Researcher: The binder covers a mostly helical surface of an HPt domain-containing protein from Bordetella, where hydrophobic side chains lie among charged ones.

The target is: MLLDLQTLAELYPDRAGRCQFLRRAVEILRDDRRDLRRALAGRACARAGDLAHRIQGSVAFLTGQPEQAASLLQPLARAIKQGLPPGSQQVQDIAQAHLLALESTIEKTIGELEP

The starting minibinder is: MSEEIEFLRELKEEILELINEIYKIVIEAIKYLIEALRKKNGHVDDDELFDEIFIFRMVMAAFFYLLDEVEDRIEEEEEEEEEEEE

Predicted structure:
């Protein structure tokens, strides 16, 4: 997935503001992803579901593609509602990999924006 | 039966359209607020804008939850139809 840099530039015309926003956004995404992993490991399905939906919102904002943000985590959200049946670990791992890739894209973009 | 599934799929598409519309509305509101703050103060406090972005994602999360509920209902109805045909 690609970041919506056009919308970000409209919000923050200056490079410093864009970098500061992206640094804070990646911190939030990392914290939520780690909390999600912890909730899944503890089988706290209600909390995991809330976190998955919050992460979908963050992804939607960052990418400007709310429908793609929804589908990115929908298999995980479904597995959570089913009580994390046997075999759901693969769905969990795929979701983590997607979020790690997005975090890496944000970090790369921050590096490109800094002199 | 089949009519119920078609209705739920139509509802799903309407929720997706609403998700796209809410996204656009909140982005425009944020742009307006940023522009107003810059005109008044000459700068934007990042903590102030960041709080609004938190609220945005919480609103979006509510709609993603609703979408999941409709998708679950569709799958339940499909399973019921398959069982009746067996």
């Amino acid at each position: 997935m690609l970041l919506d840099l056009q919308t970000l530039a409209e919000l923050y015309p200056d490079r410093a503001g864009r970098c500061q926003f992206l640094r804070r956004a990646v911190e939030i995404l990392r914290d939520d992803r780690r909390d999600l992993r912890r909730a899944l490991a503890g089988r706290a399905c209600a909390r995991a579901g809330d976190l998955a939906h919050r992460i979908q919102g963050s992804v939607a904002f960052l990418t400007g593609q709310p429908e793609q943000a929804a589908s990115l985590l929908q298999p995980l959200a479904r597995a959570i509602k089913q009580g994390l049946p046997p075999g759901s670990q693969q769905v969990q791992d795929i979701a983590q990999a997607h979020l790690l890739a997005l975090e890496s894209t944000i970090e790369k973009t921050i590096g490109e924006l800094e002199p | 039966m089949s009519e119920e599934i078609e209705f739920l799929r139509e509802l799903k598409e309407e929720i997706l359209e609403l998700i796209n519309e809410i996204y656009k509305i909140v982005i425009e509101a944020i742009k307006y607020l940023i522009e107003a703050l810059r005109k008044k103060n000459g700068h934007v406090d990042d903590d102030e804008l960041f709080d609004e972005i938190f609220i945005f994602r919480m609103v979006m999360a509510a709609f993603f939850y609703l979408l999941d509920e409709v998708e679950d209902r569709i799958e339940e109805e499909e399973e019921e139809e398959e069982e009746e045909e067996e």

How are replacements in the binder judged?

Modeller: All structures and outcomes here are computed rather than measured. Each candidate is built on the current lead, the best design so far, and compared with it.

Researcher: Take E71K, in the binder's second helix. The glutamate rests against target Q74.

Modeller: The calculation has no preference. Lysine still touches Q74, whose neutral amide probably tolerates either charge. The lead keeps glutamate.

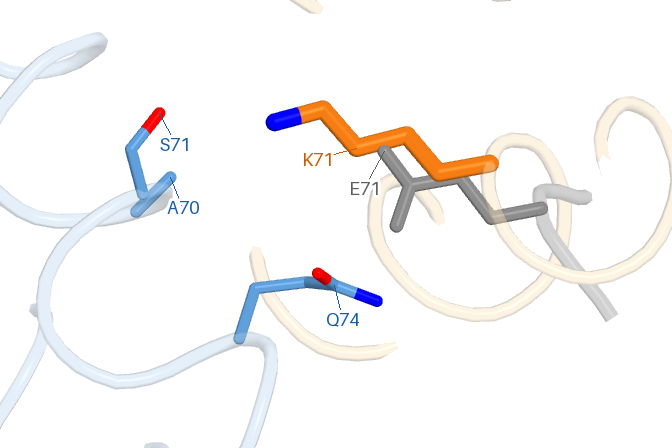
E71K beside target A70, S71 and Q74, with the old side chain gray, the new one orange and target residues blue. In every panel, a dashed line is a polar contact in that particular model; only those that persist from model to model count as bonds in the text.

Researcher: What about E75H, one turn along? That glutamate forms a salt bridge with target R78.

Modeller: It comes out level and is not kept. Histidine lies against R78 without the bridge, suggesting that the charge pair adds little.

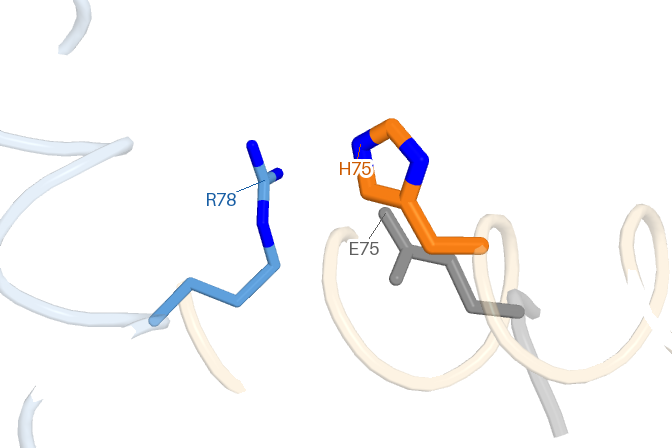
E75H with target R78.

Researcher: And Y23K/F56E? Y23, in the first helix, covers target G64 and P66, while F56, in the second, meets target F61.

Modeller: This candidate is disfavored by the calculation, and its placement is too uncertain to describe contacts. Charges probably suit this nonpolar patch poorly, though either replacement could be responsible.

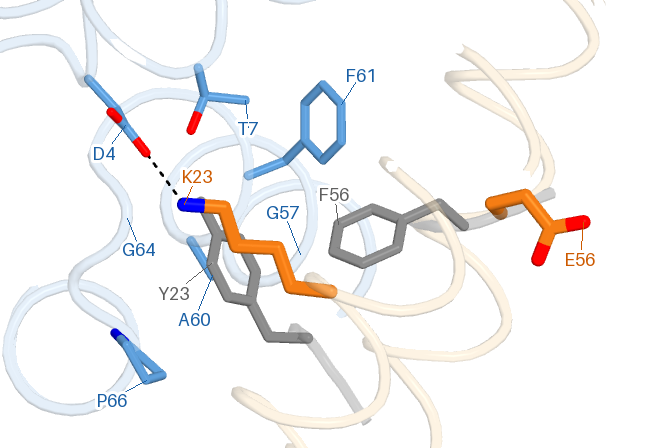
Y23K/F56E near target G57, A60, F61, G64 and P66.

Researcher: How about Y23D/F64S? Besides that tyrosine, it changes the second-helix ring lying on target H53, Q56 and A70.

Modeller: The calculation strongly disfavors it, and no reliable arrangement emerges. Small polar side chains presumably cannot fill the space of these rings, but their effects are not separated.

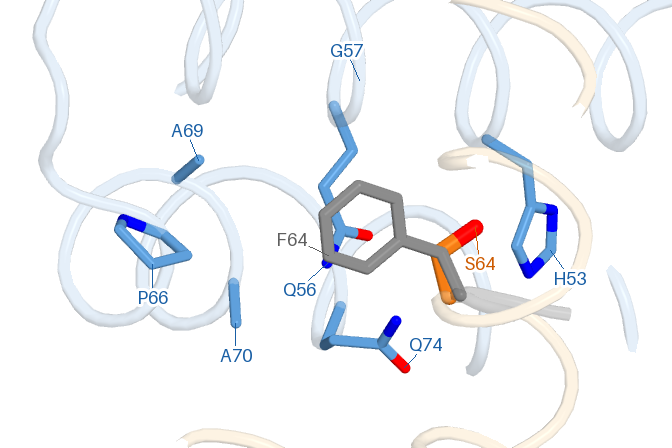
F64S amid target H53, Q56, P66 and A70.

Researcher: F64Q/D72V changes the same phenylalanine, plus the second-helix aspartate paired with target K81.

Modeller: It is disfavored, with no dependable model of the complex. Glutamine lacks a broad aromatic face and valine cannot form a salt bridge; either might matter.

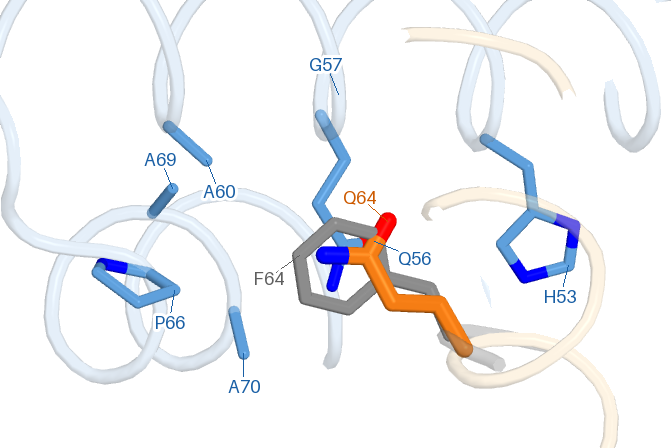
F64Q with target H53, Q56, A60 and A70.

Researcher: What happens with F50L/M58L, both in the second helix? F50 leans on target R24 and I28, and M58 only grazes target R54.

Modeller: Neither favored nor disfavored, so the lead stands. L50 retains I28, L58 has no consistent partner, and binder D46 now reaches R24. A smaller hydrophobe seems adequate at position 50.

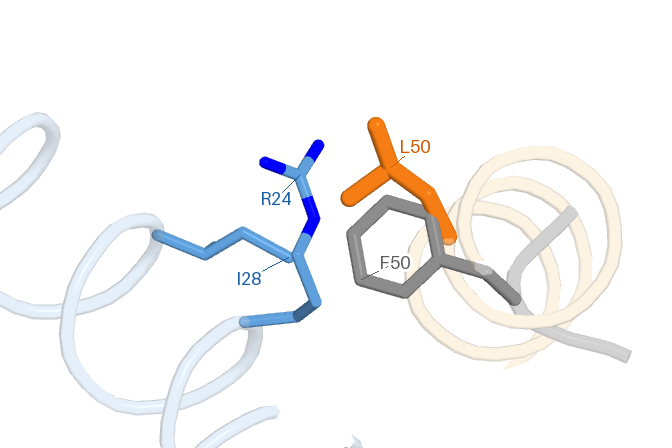
F50L beside target R24 and I28.

Researcher: Consider K31Y/R57Q. First-helix K31 touches target L11 and pairs with E10. Second-helix R57 pairs with target D32 and hydrogen-bonds to S58.

Modeller: That one is heavily disfavored, and the binder cannot be placed with confidence. Losing positive charges opposite acidic residues is a plausible cause, though neither replacement is isolated.

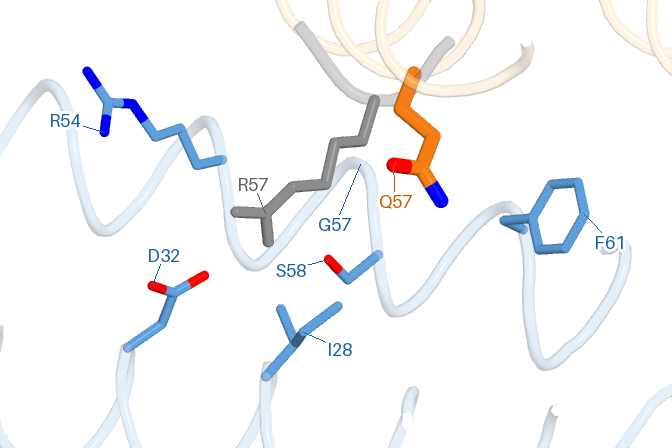
R57Q, overlaid on the earlier design's pose, near target D32, R54, S58 and F61.

Researcher: And I30V? This first-helix isoleucine contacts target L11 and F61.

Modeller: The calculation rates them alike, and isoleucine stays. Valine, one carbon smaller, keeps L11 but loses F61, so that particular contact appears dispensable.

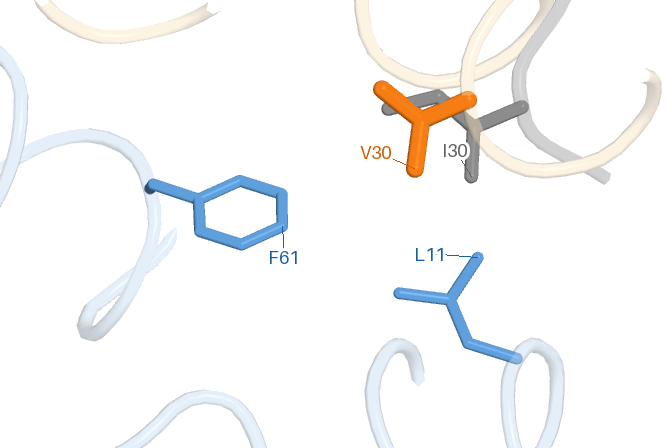
I30V with target L11 and F61.

Researcher: Earlier in that helix, L16 brushes target E67. What does L16I do?

Modeller: It makes no real difference and is not adopted. Isoleucine settles against E67 while binder N20 loses its hydrogen bond to that residue, perhaps an even trade.

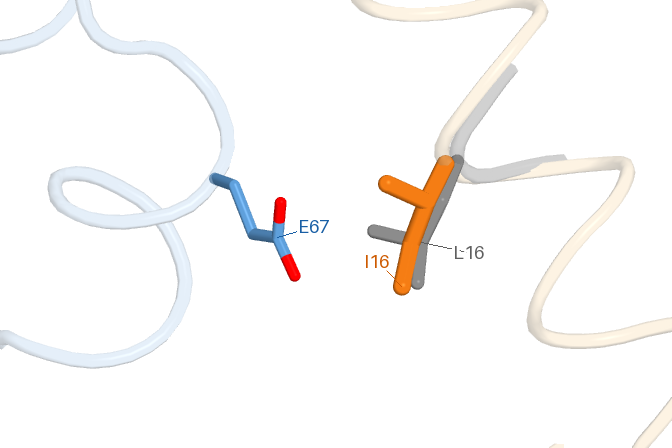
L16I next to target E67.

Researcher: What of D72F, at the aspartate that forms a salt bridge with target K81?

Modeller: It is favored by the calculation and becomes the current lead. The ring lies against K81, whose long hydrocarbon stem may offer more than an exposed charge pair does. Elsewhere, binder E52 hydrogen-bonds to target Y12, binder I53 reaches target A25, and binder F56 reaches target A60, so the benefit may not be wholly local.

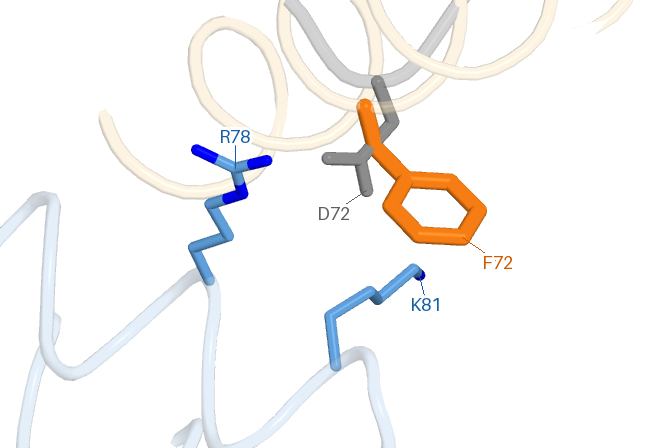
D72F with target R78 and K81.

Researcher: Then Y23N/R57N? Y23 covers target G64 and P66. R57 pairs with target D32 and lies against G57 and the like-charged R54.

Modeller: The calculation disfavors the pair. N23 touches only P66, and N57 hydrogen-bonds to target S58 but loses D32. The contacts that arrived with F72 also disappear, although binder F50 and F54 gain others. Asparagine may be too short at one or both sites.

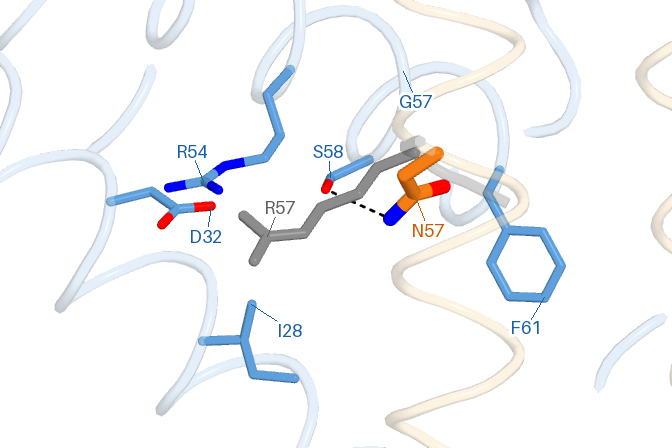
R57N among target D32, R54, G57 and S58.

Researcher: How does I34V/E75Y fare? First-helix I34 sits on target L11, and E75 pairs with target R78.

Modeller: About even, leaving the lead unchanged. Valine keeps L11, while tyrosine lies along R78 and hydrogen-bonds to target Q82. Gains and losses elsewhere may cancel, and again the R78 bridge looks optional.

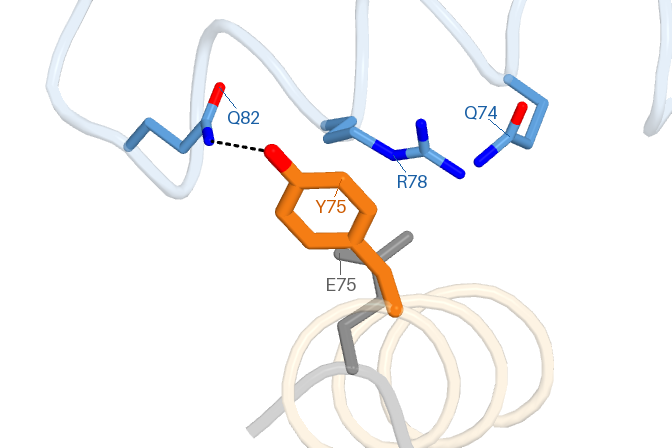
E75Y near target Q74, R78 and Q82.

Researcher: A61G removes a second-helix methyl group that rests on target H53. What follows?

Modeller: This candidate is disfavored. Glycine scarcely reaches H53, and binder F56 loses target A60. The methyl probably fills a snug space, and glycine also tends to destabilize helices.

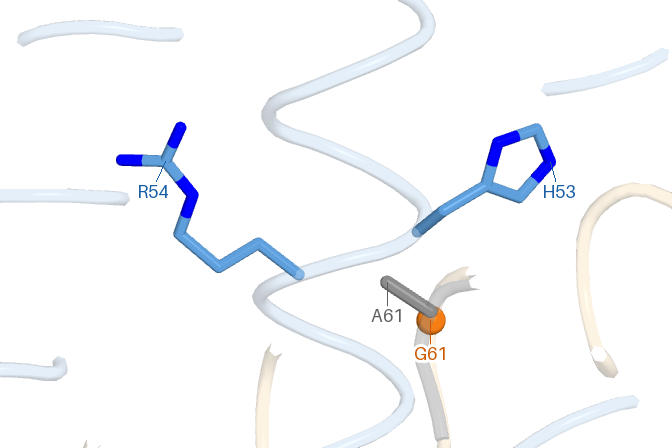
A61G beside target H53 and R54.

Researcher: And F56L/F72L? F56 now spans target G57, A60 and F61, and F72 lies on target K81.

Modeller: The calculation disfavors it. L56 retains only F61, L72 still meets K81, and binder F64 loses target G57 and A60. Hydrophobicity alone seems insufficient at one or both positions, where a flat ring covers more surface.

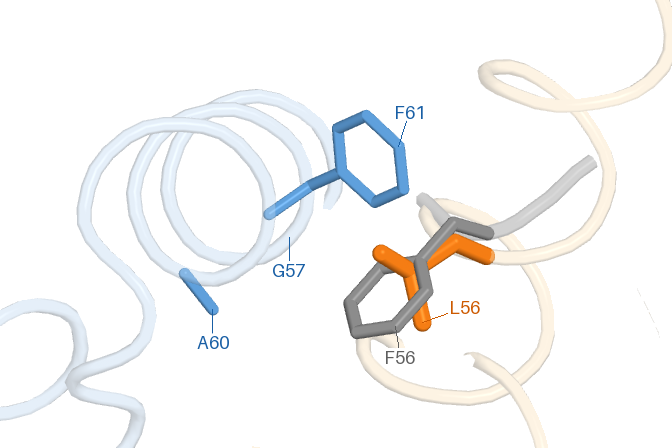
F56L facing target G57, A60 and F61.

Researcher: What about Y23F/D46V? Y23 lies over target G64 and P66, and D46, early in the second helix, hydrogen-bonds to target Q20.

Modeller: The pair is favored, and both replacements enter the current lead. F23 adds target A60 and F61 to its contacts. V46 nestles among target Y12, G17, Q20 and F21, while binder D47 takes over hydrogen bonding to Q20. Both sites plausibly prefer nonpolar groups, but the credit cannot be divided.

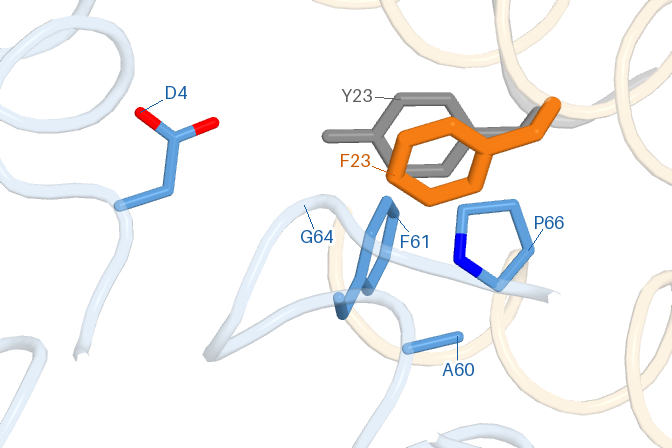
Y23F with target A60, F61, G64 and P66.

Researcher: I25E changes a first-helix residue with no lasting contact to the target. Does it register?

Modeller: The calculation is indifferent, and it is not carried forward. Glutamate finds no partner either, which probably explains the tolerance, despite small shifts elsewhere.

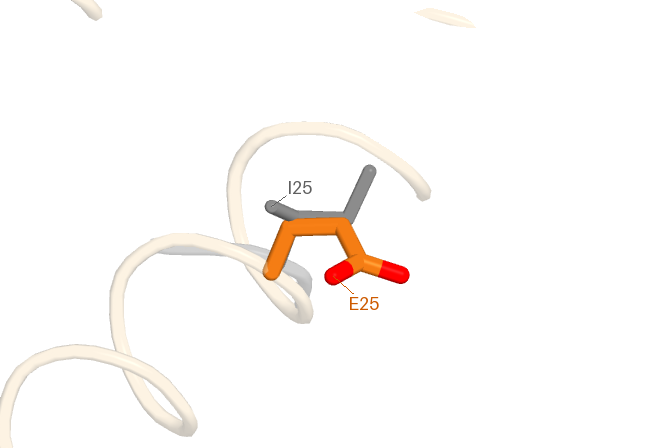
I25E, with no target residue close enough to draw.

Researcher: And E75D, shortening the side chain paired with target R78?

Modeller: Another tie, so glutamate remains. Aspartate preserves the salt bridge. With histidine and tyrosine also tolerated, this position seems undemanding.

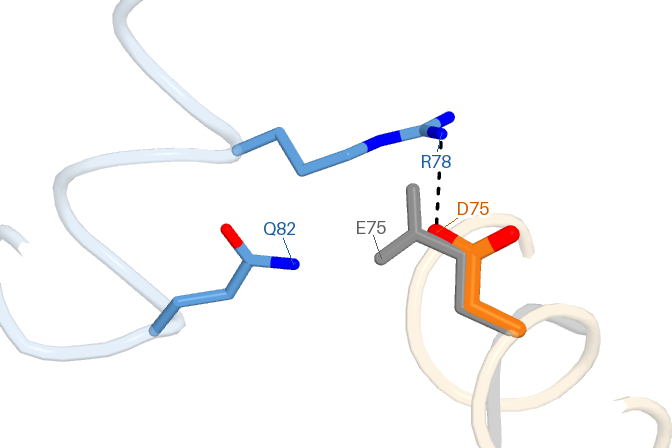
E75D near target R78 and Q82.

Researcher: In the current lead, first-helix V26 touches target F61. What does V26S do?

Modeller: It ranks alongside the lead without displacing it. Serine still touches F61, suggesting a marginal contact that needs little hydrophobic bulk.

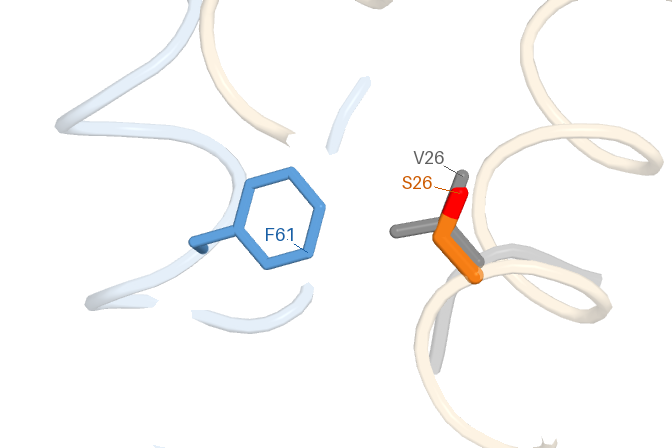
V26S beside target F61.

Researcher: How about V44A/F64Y? V44, in the loop between the helices, skims target Y12. F64 now contacts target Q56, G57, A60, P66 and A70.

Modeller: The calculation favors this candidate, which becomes the current lead. The backbone of A44 hydrogen-bonds to Y12. Y64 lies against target H53, Q56, G57 and A70 and hydrogen-bonds to the backbone of P66. Tyrosine supplies a polar group while keeping the ring that serine and glutamine lacked. Either new bond could help, and neither replacement is assessed alone.

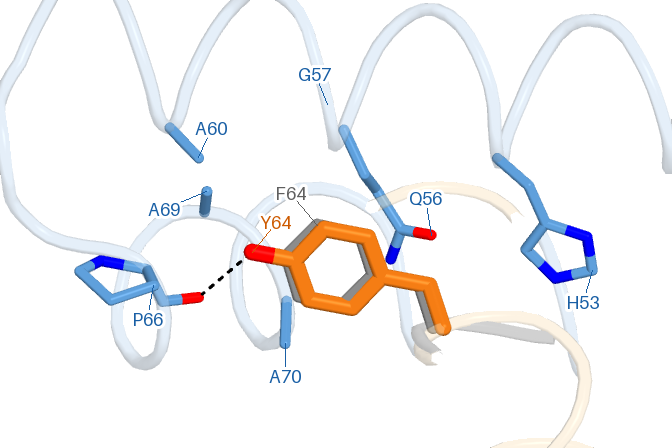
F64Y amid target H53, Q56, G57, P66 and A70.

Researcher: Which design is best overall?

Modeller: That last candidate, carrying Y23F/V44A/D46V/F64Y/D72F. It is strongly favored over the start, and its interface is predicted with confidence, though actual binding is unknown.

Its sequence is: MSEEIEFLRELKEEILELINEIFKIVIEAIKYLIEALRKKNGHADVDELFDEIFIFRMVMAAFYYLLDEVEFRIEEEEEEEEEEEE

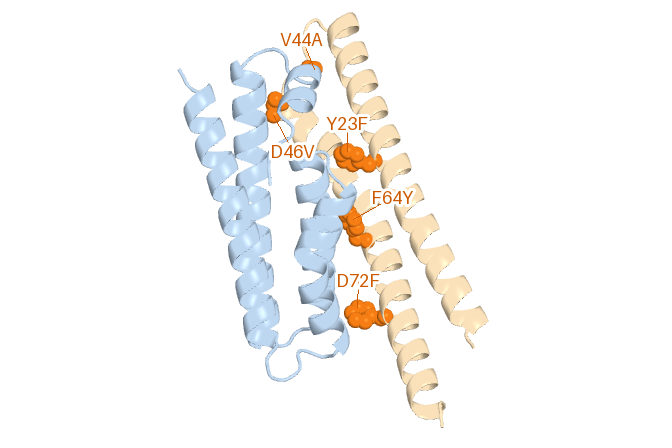
The whole final complex, with the target pale blue, the binder pale orange and side chains that differ from the start as orange spheres.

Researcher: So what does this target want from a binder?

Modeller: The predictions favor an aromatic center: binder F23 and F56 around target F61, and Y64 between target H53 and P66, with alanine at binder position 61 against H53. Toward the ends, they favor phenylalanine at 72 along target K81, valine at 46 near target Y12 and F21, and alanine at 44 in the loop. Only the preferences at 61 and 72 rest on single replacements; the others are inferred from pairs.

Binder K31, opposite target E10, and R57, against target R54 through F61, look worth keeping, although the final model no longer shows the bridge to D32. Binder positions 16, 25, 26, 30, 34, 50, 58, 71 and 75 tolerate the changes tried. The predictions argue against glycine at 61 and, more tentatively, against exchanging the rings at 23, 56 and 64 for charged or smaller side chains.